# An antibody Fv against a Bacillaceae DUF7352 domain-containing protein

Target sequence: MKSIFKYNLKLVLTQNLELPEGAKVLSVANQKDQLVLWAIVDPKVKEMDDYTVVIGTTGDPLLDTASYMDFIGTVMFDNDTFVAHVFCEKL

Starting Fv: VH: QVQLVQSGAEVKKPGASVKVSCKASGYTSTIEWINWVRQAPGQGLEWMGEIPMKLPYTYYDEKFQGRVTMTRDTSISTAYMELSRLRSDDTAVYYCARSESFNNSGAAYWGQGTTVTVSS VL: DIQMTQSPSFLSASVGDRVTITCRASQSIDSFLAWYQQKPEKAPKRLIYKASNLDSGVPSRFSGSGSGTEFTLTISSLQPEDFATYYCQQGVSYPYTFGQGTKLEIK

Co-folded model of the target and the binder:
């Protein structure tokens, strides 16, 4: 049986994220000023896969690898003055 | 022009805590990311952590986790760094430094430094 | 953690010399590297951001290059006021580590 789980992300240029094996990344959002990622997971699976998450801000330099990663979504903070574009790729 | 002004020097005994303030002034159109960096006498620069002034995030180097607390008061544009359970090897100059984005370009603006001396 | 290693740790040179300081990262940091100058009892001053971009007000004799894991700071014609310690810092992932520093002395 699969469920949708929430994972808190850091607001940093790049980070590692561990998800259960077989996870499907869905979307990102701002939940009460917290950057979050939702994924479909099997809660019984204990094996973990590593993912890289890259964040770019509008108009700023982007890590080269982000252009080859899956775009997950754009999330806004601080009355839409901070705009984060989130990319994700399984390692 | 952006200026960072830090609180004055502190002399502390082992086991005490210290709280350093960093007041930012000047115009900016971007989110301020305040970094704390220390430098022991005769040593290099050591990054301690960062805090954005307008968002509920804090990031610490693991070696300070549990002893460091970074806070801010946006109404007076001031960031704080508190280090607890002080040891003699915490003797250093503590700097606040500001970057214009979440640290993809380093810190363009630095405070004058706050000397913290920990001695028995 | 990403380790930043500078070489040399100590350098002595004459006014007018071309000086090169190297910074090596333990893994790729693309071009997210800053160079700082620090004079005794002063706060650091950023010279270069994103490996090669000169900060406003920094003399044109300073330049930076590199990407990935290998970076250089070059002073094309050393001046007496360039006596200082130089640091690199990566800005890709926390902790945002500095190199150990390069102390430059003028002969």
């Amino acid at each position: 049986m699969k469920s949708i789980f929430k994972y808190n992300l850091k607001l940093v240029l790049t980070q590692n994220l561990e998800l259960p094996e077989g996870a499907k990344v869905l979307s990102v959002a701002n939940q009460k000023d917290q950057l979050v990622l939702w994924a479909i997971v099997d809660p019984k699976v204990k094996e973990m896969d590593d993912y890289t998450v890259v964040i770019g801000t509008t108009g700023d330099p982007l890590l080269d690898t982000a252009s080859y990663m899956d775009f997950i979504g754009t999330v806004m903070f601080d009355n839409d003055t901070f705009v984060a574009h989130v990319f994700c790729e399984k390692l | 022009q952006v200026q960072l002004v830090q609180s004055g020097a502190e002399v502390k005994k082992p086991g005490a805590s210290v709280k350093v303030s960093c007041k930012a002034s000047g115009y900016t159109s971007t989110i301020e990311w305040i970094n704390w960096v220390r430098q022991a006498p005769g040593q290099g620069l050591e990054w301690m952590g960062e805090i954005p002034m307008k968002l509920p995030y804090t990031y610490y180097d693991e070696k300070f986790q549990g002893r460091v607390t970074m806070t801010r008061d946006t109404s007076i544009s001031t960031a704080y760094m508190e280090l607890s359970r002080l040891r003699s090897d915490d003797t250093a100059v503590y700097y606040c430094a500001r970057s214009e984005s979440f640290n993809n370009s380093g810190a363009a603006y630095w405070g004058q430094g706050t000397t913290v001396t920990v001695s028995s | 953690d990403i380790q930043m290693t500078q070489s040399p740790s100590f350098l002595s040179a004459s006014v007018g010399d071309r000086v090169t300081i190297t910074c090596r990262a333990s893994q790729s940091i693309d071009s997210f590297l800053a160079w700082y100058q620090q004079k005794p009892e002063k706060a650091p001053k950023r010279l270069i951001y994103k490996a090669s971009n000169l900060d406003s007000g920094v003399p044109s004799r300073f330049s930076g290059s590199g990407s990935g894991t290998e970076f250089t700071l070059t002073i094309s014609s050393l001046q007496p006021e360039d006596f200082a310690t130089y640091y690199c810092q990566q800005g890709v992932s926390y902790p945002y580590t500095f190199g150990q520093g390069t102390k430059l002395e003028i002969k």

The site was largely hydrophobic. Heavy F102, in CDR-H3, lay against target loop residues L11, V12 and L13 and strand residues I55, T57 and F82. CDR-H2 reached target F77 and the acidic D33 and D78, while CDR-L1 covered the target stretch from P61 to D64.

All structures and binding outcomes here came from computation, not experiment. Numbering is sequential along each chain, and residues not marked heavy or light belong to the target. Each mutant was built from, and compared with, the best design so far, called the reference.

## Heavy K54N/N104A

Heavy K54N/N104A was a better predicted binder and became the reference. Where lysine had only rested against target D78, asparagine added a hydrogen bond, its short amide perhaps better placed to meet the carboxylate. Heavy A104 merely grazed target L13, but neither swap was tested alone.

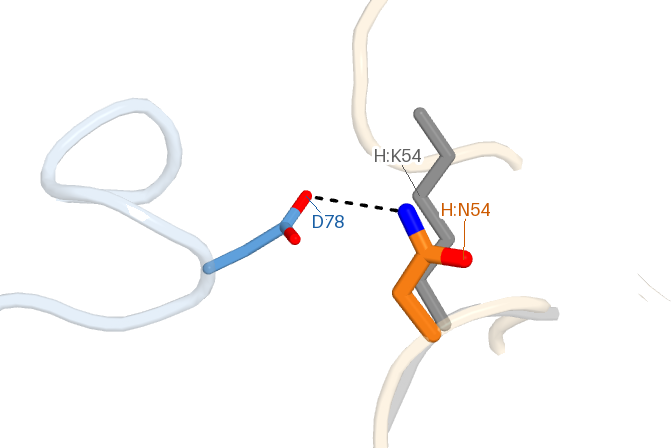
Heavy K54N beside target D78, with the old side chain gray, the new one orange and the target blue. Throughout, dashed lines are the polar contacts of just the one model drawn; the text goes by what most predictions agree on, which may be fewer bonds.

## Heavy S101Y and light D30V

Predicted binding was reduced by heavy S101Y with light D30V. The tyrosine met target F82, and the valine kept contact with L63 but lost aspartate's hydrogen bond to the D64 backbone. That bond may have been worth the proximity of two negative charges.

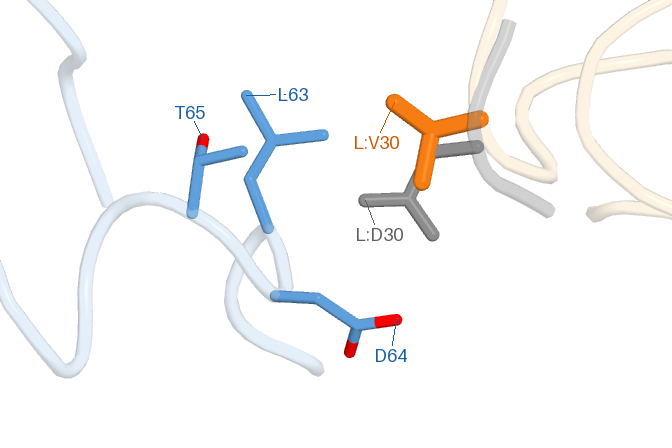
Light D30V with target L63, D64 and T65.

## Heavy I31Y and light F32M

With heavy I31Y and light F32M, computed binding went down. The tyrosine retained target F82 but not D78, and the methionine retained L13 and L63 but not P61 or L62. A flexible chain may cover this loop less well than a ring. New hydrogen bonds between light V92 and target T14 did not compensate.

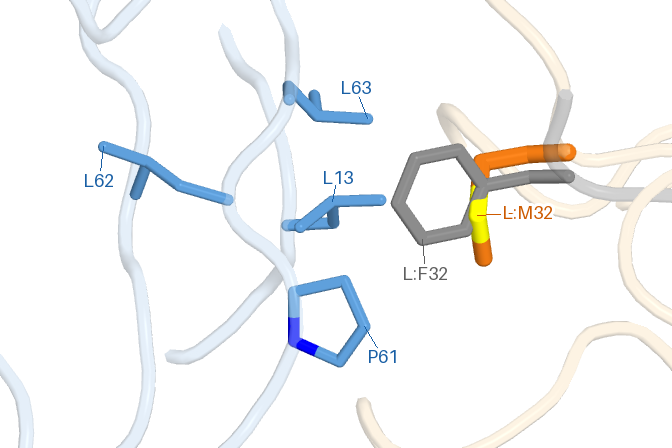
Light F32M with target L13, P61, L62 and L63.

## Heavy L55I

The single swap heavy L55I was predicted to be harmful. Isoleucine kept target F77 and added D33, but heavy Y57 lost its hydrogen bond to the D33 backbone, and light F32 left L62. Branching nearer the backbone may have disturbed the loop in this setting.

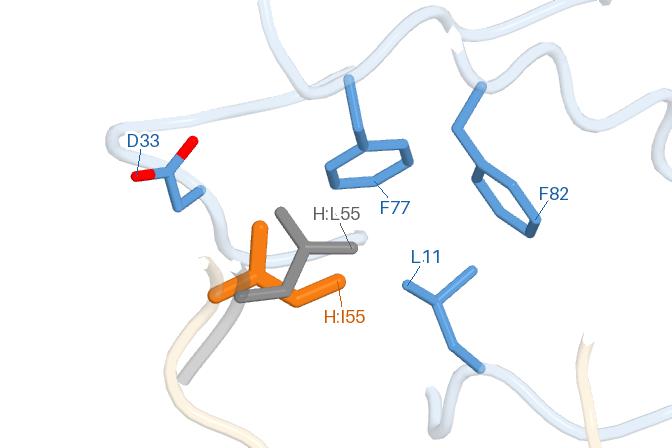
Heavy L55I with target L11, D33, F77 and F82.

## Heavy Y59E/A104L and light D30Y

Heavy Y59E/A104L with light D30Y gave a much poorer predicted binder. Glutamate formed a salt bridge with target K10, but surrendered tyrosine's packing against K10 and V12 and its hydrogen bond to the L11 backbone. The leucine found no lasting partner. Hydrogen bonds to target D64, D78 and D33 also vanished, so the losses probably outweighed the new charge pair.

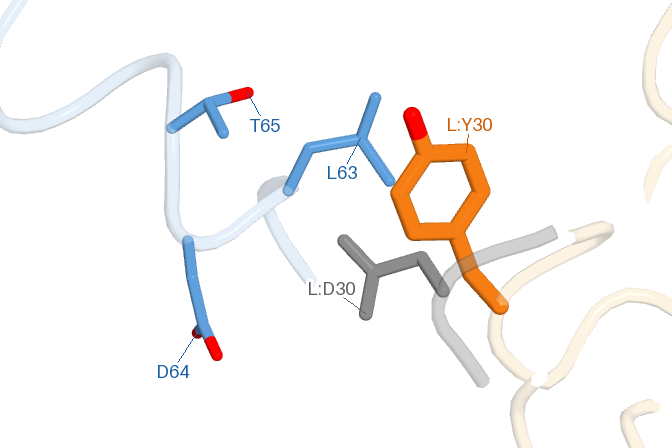
Light D30Y with target L63, D64 and T65.

## Heavy F102L

Heavy F102L left predicted binding essentially unchanged and was not kept. Leucine reached the same hydrophobic residues as phenylalanine, while heavy S101 gained hydrogen bonds to target T57 and D60. This patch apparently did not require an aromatic ring.

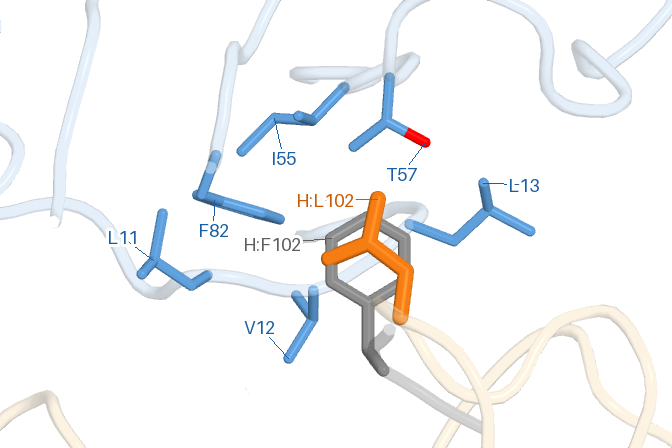
Heavy F102L with target L11, V12, L13, I55, T57 and F82.

## Heavy Y57W/S105Y

The pair heavy Y57W/S105Y was expected to hurt. Tryptophan spread onto target F77, and heavy Y105 met P61, but the hydrogen bonds from heavy Y57 to the D33 and L35 backbones disappeared, as did that from light Y94 to K10. Added bulk seemed a poor exchange for these polar contacts.

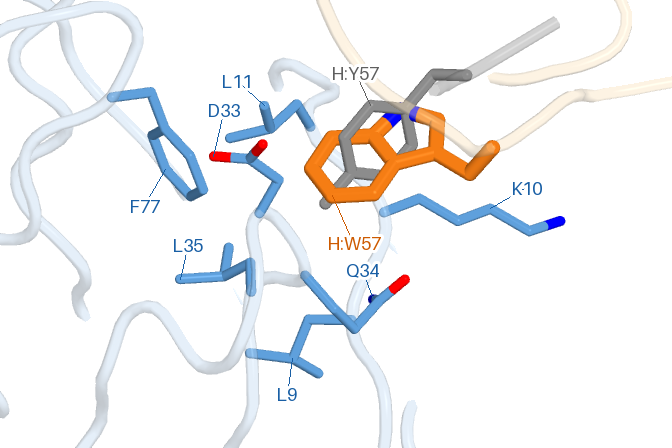
Heavy Y57W with target L11, D33, Q34, L35 and F77.

## Heavy L55V

Computed binding went down with heavy L55V. Valine still touched target F77 and added D33, but heavy N54 lost D78 and heavy I31 lost F82. As with isoleucine, the cost appeared to fall on other residues' contacts.

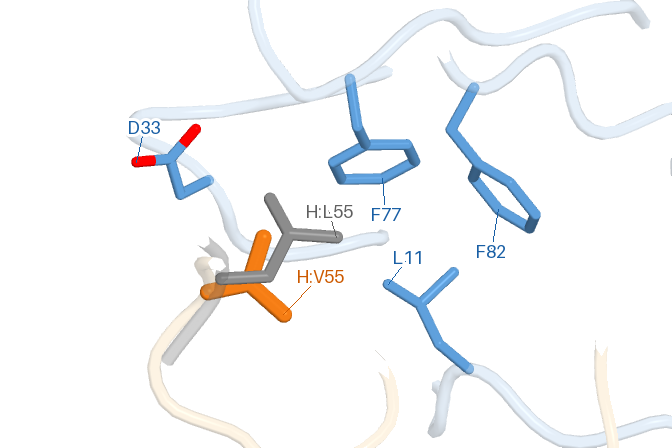
Heavy L55V with target L11, D33, F77 and F82.

## Heavy I31K and light F32M

The mutant carrying heavy I31K and light F32M was a poorer predicted binder. Lysine traded packing against target F82 for a salt bridge with D78 and a hydrogen bond to T81. Methionine again missed P61 and L62, and light K50 also left P61. The repetition cast suspicion on the methionine without isolating it.

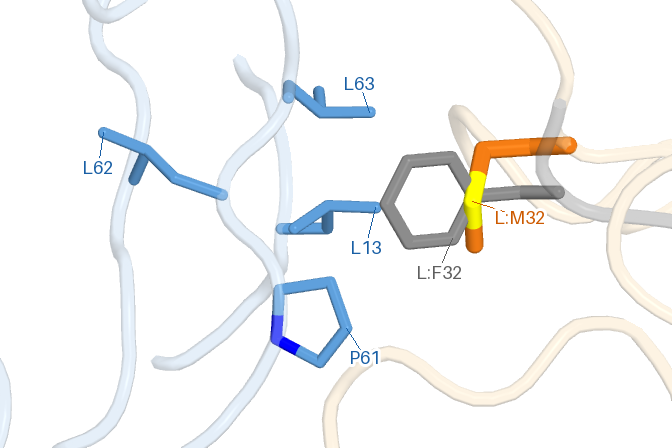
Light F32M with target L13, P61, L62 and L63.

## Heavy P52F

Predicted binding was improved by heavy P52F, which was carried forward. Proline had made no lasting contact, whereas phenylalanine reached target L11. The gain plausibly came from covering more hydrophobic surface while sparing the existing contacts.

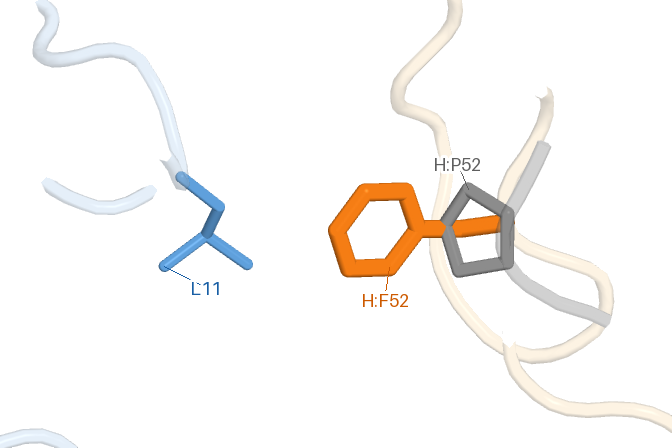
Heavy P52F beside target L11.

## Light G91K/Y96S

Light G91K/Y96S reduced predicted binding. The lysine only brushed target L13, as glycine had, and light position 96 had no steady partner before or after. Light Y94 lost its hydrogen bond to target K10, but others formed to the P61 and T14 backbones, so the contacts did not clearly explain the result.

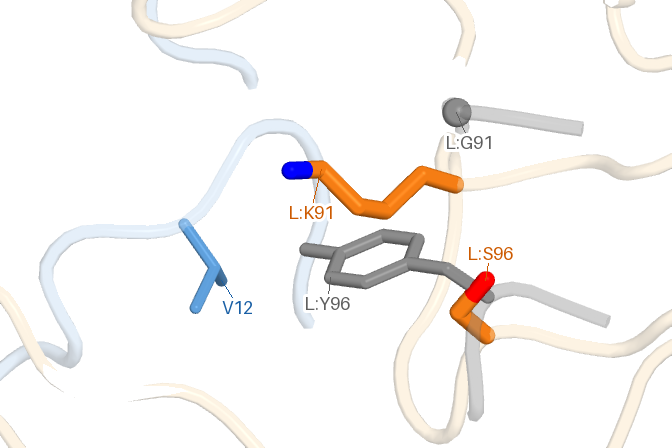
Light G91K/Y96S with target V12.

## Heavy F102G/N103G and light Y96F

Computed binding fell sharply with heavy F102G/N103G and light Y96F. The complex could not be modelled reliably, leaving the new contacts unknown. Of the replaced residues, only heavy F102 had packed extensively against the target. Its removal was a likely cause, though adjacent glycines may also have loosened CDR-H3.

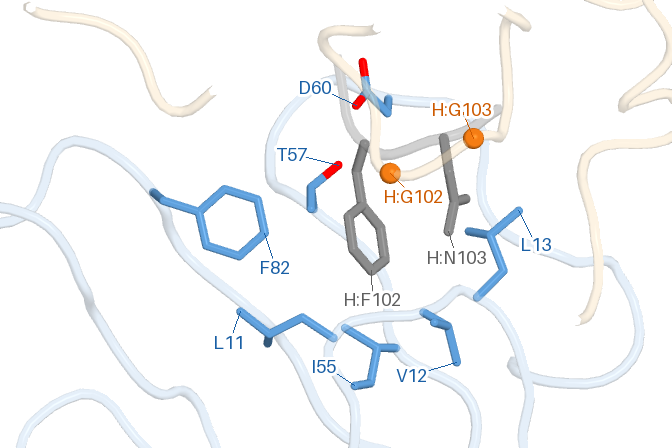
Heavy F102G/N103G with target L11, V12, L13, I55, T57 and F82.

## Light D30R/G91W

Light D30R/G91W was predicted to be very harmful. No trustworthy binding geometry emerged, so any explanation was tentative. Arginine replaced the aspartate that had bonded to the target D64 backbone, and tryptophan may have been too large for glycine's place near L13.

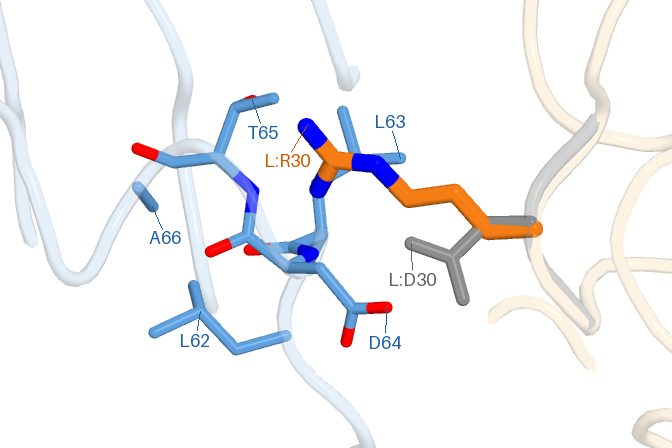
Light D30R, laid onto the reference pose, with target L62 to A66.

## Heavy F102V

Heavy F102V made a poorer predicted binder. Valine held target V12, L13 and T57 but lost L11, I55 and F82. Although heavy W33 picked up L11, valine seemed too short for a patch that leucine had spanned.

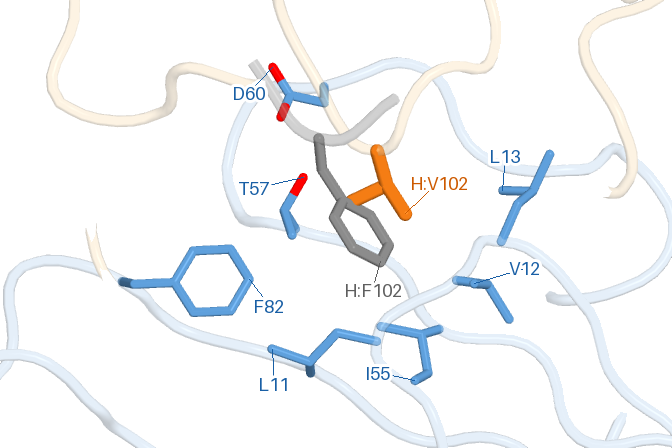
Heavy F102V with target L11, V12, L13, I55, T57 and F82.

## Heavy Y57F and light F32Y

Together, heavy Y57F and light F32Y were expected to hurt. Without its hydroxyl, the heavy-chain ring no longer bonded to the target D33 and L35 backbones. With one added, the light-chain ring lost P61 and L62. Either change could have been responsible.

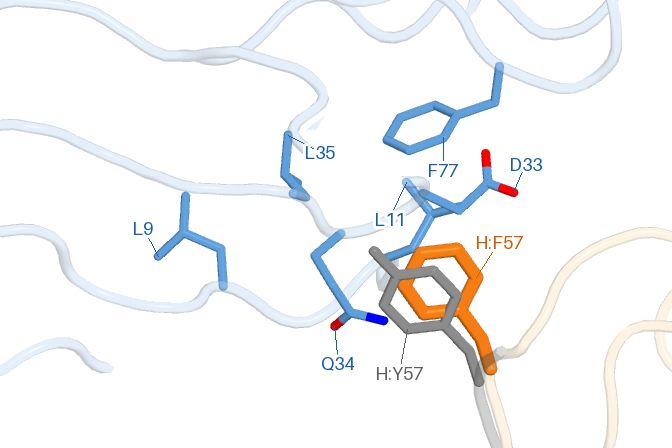
Heavy Y57F with target L11, D33, L35 and F77.

## Heavy F102L/S105L

Computed binding went up with heavy F102L/S105L, making this mutant the reference. Heavy L102 kept target V12, I55, T57 and F82 but not L11 or L13, while heavy W33 met L11. Heavy L105 lay against P61, where serine had lacked a steady contact. Since heavy F102L alone had been neutral, this nonpolar contact probably helped, although that comparison used an earlier reference.

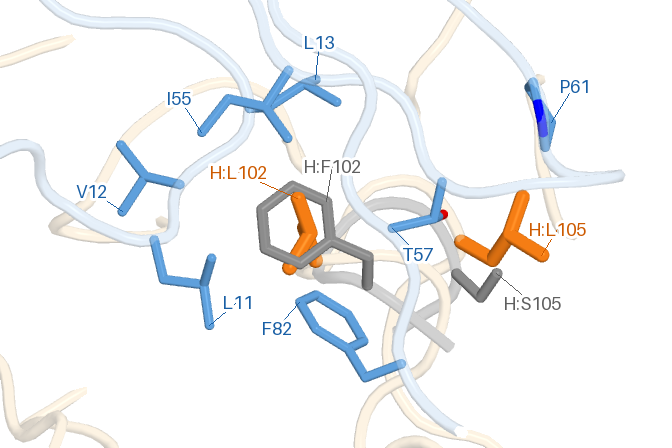
Heavy F102L/S105L with target V12, I55, T57, P61 and F82.

## Heavy I31V/L55I/P56N

The triple swap heavy I31V/L55I/P56N was predicted to be helpful and was kept. Valine settled against target F82, isoleucine added D78 to its contacts, and asparagine replaced proline's packing against D33 with a backbone hydrogen bond. Heavy Y57 moved its hydrogen bonding from the D33 and L35 backbones to that of L11, and light V92 bonded backbone to backbone with L13.

Heavy L55I alone had reduced predicted binding, so context apparently mattered. Replacing proline frees a backbone NH and may have let the loop accommodate isoleucine.

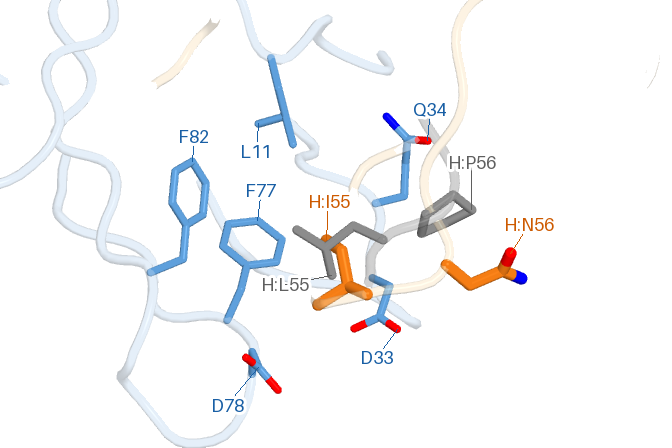
Heavy L55I/P56N with target D33, F77, D78 and F82.

## Heavy I55S and light V92I

Predicted binding was greatly reduced by heavy I55S with light V92I. Serine lost target F77 and D78 and scarcely reached D33. Light I92 met L63 but gave up valine's backbone hydrogen bonds to L13 and T14. Both chains thus lost contacts, and their shares of the decline could not be separated.

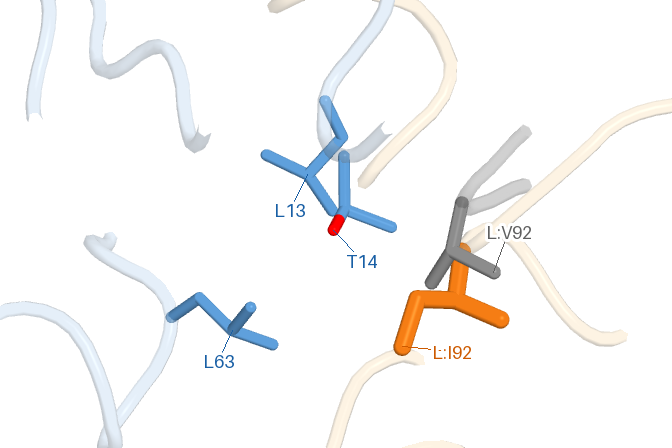
Light V92I with target L13, T14 and L63.

## The final design and what the target wants

The best design carried heavy I31V/P52F/K54N/L55I/P56N/F102L/N104A/S105L with the original light chain, and was a far better predicted binder than the start.

Final Fv: VH: QVQLVQSGAEVKKPGASVKVSCKASGYTSTVEWINWVRQAPGQGLEWMGEIFMNINYTYYDEKFQGRVTMTRDTSISTAYMELSRLRSDDTAVYYCARSESLNALGAAYWGQGTTVTVSS VL: DIQMTQSPSFLSASVGDRVTITCRASQSIDSFLAWYQQKPEKAPKRLIYKASNLDSGVPSRFSGSGSGTEFTLTISSLQPEDFATYYCQQGVSYPYTFGQGTKLEIK

In its confidently modelled interface, heavy F52 lay against target F82 rather than L11, and heavy A104 against L13. Heavy L105 was no longer among the main contacts.

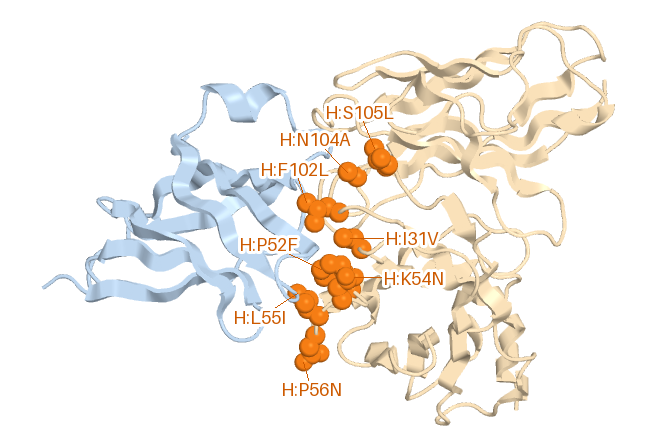
The final complex, with the target pale blue, the binder pale orange and side chains changed from the start as orange spheres.

The predictions favored hydrophobic cover of target L11 to L13, F77 and F82. That meant leucine or phenylalanine at heavy 102, phenylalanine at heavy 52, and leucine or, with suitable neighbors, isoleucine at heavy 55. Near target P61 they favored light F32 and probably leucine at heavy 105.

Around this core, the preferred design offered hydrogen bonds: heavy N54 to target D78, the heavy N56 backbone to D33, and heavy Y57 and light D30, V92 and S93 to the target backbone. Tyrosines at heavy 59 and light 94 covered target K10.

The predictions disfavored shrinking heavy 55 or 102 to valine or smaller. Mutants that replaced heavy Y57, light D30 or light F32, enlarged light G91, or traded packing for salt bridges also fared worse, although that evidence came entirely from combined swaps.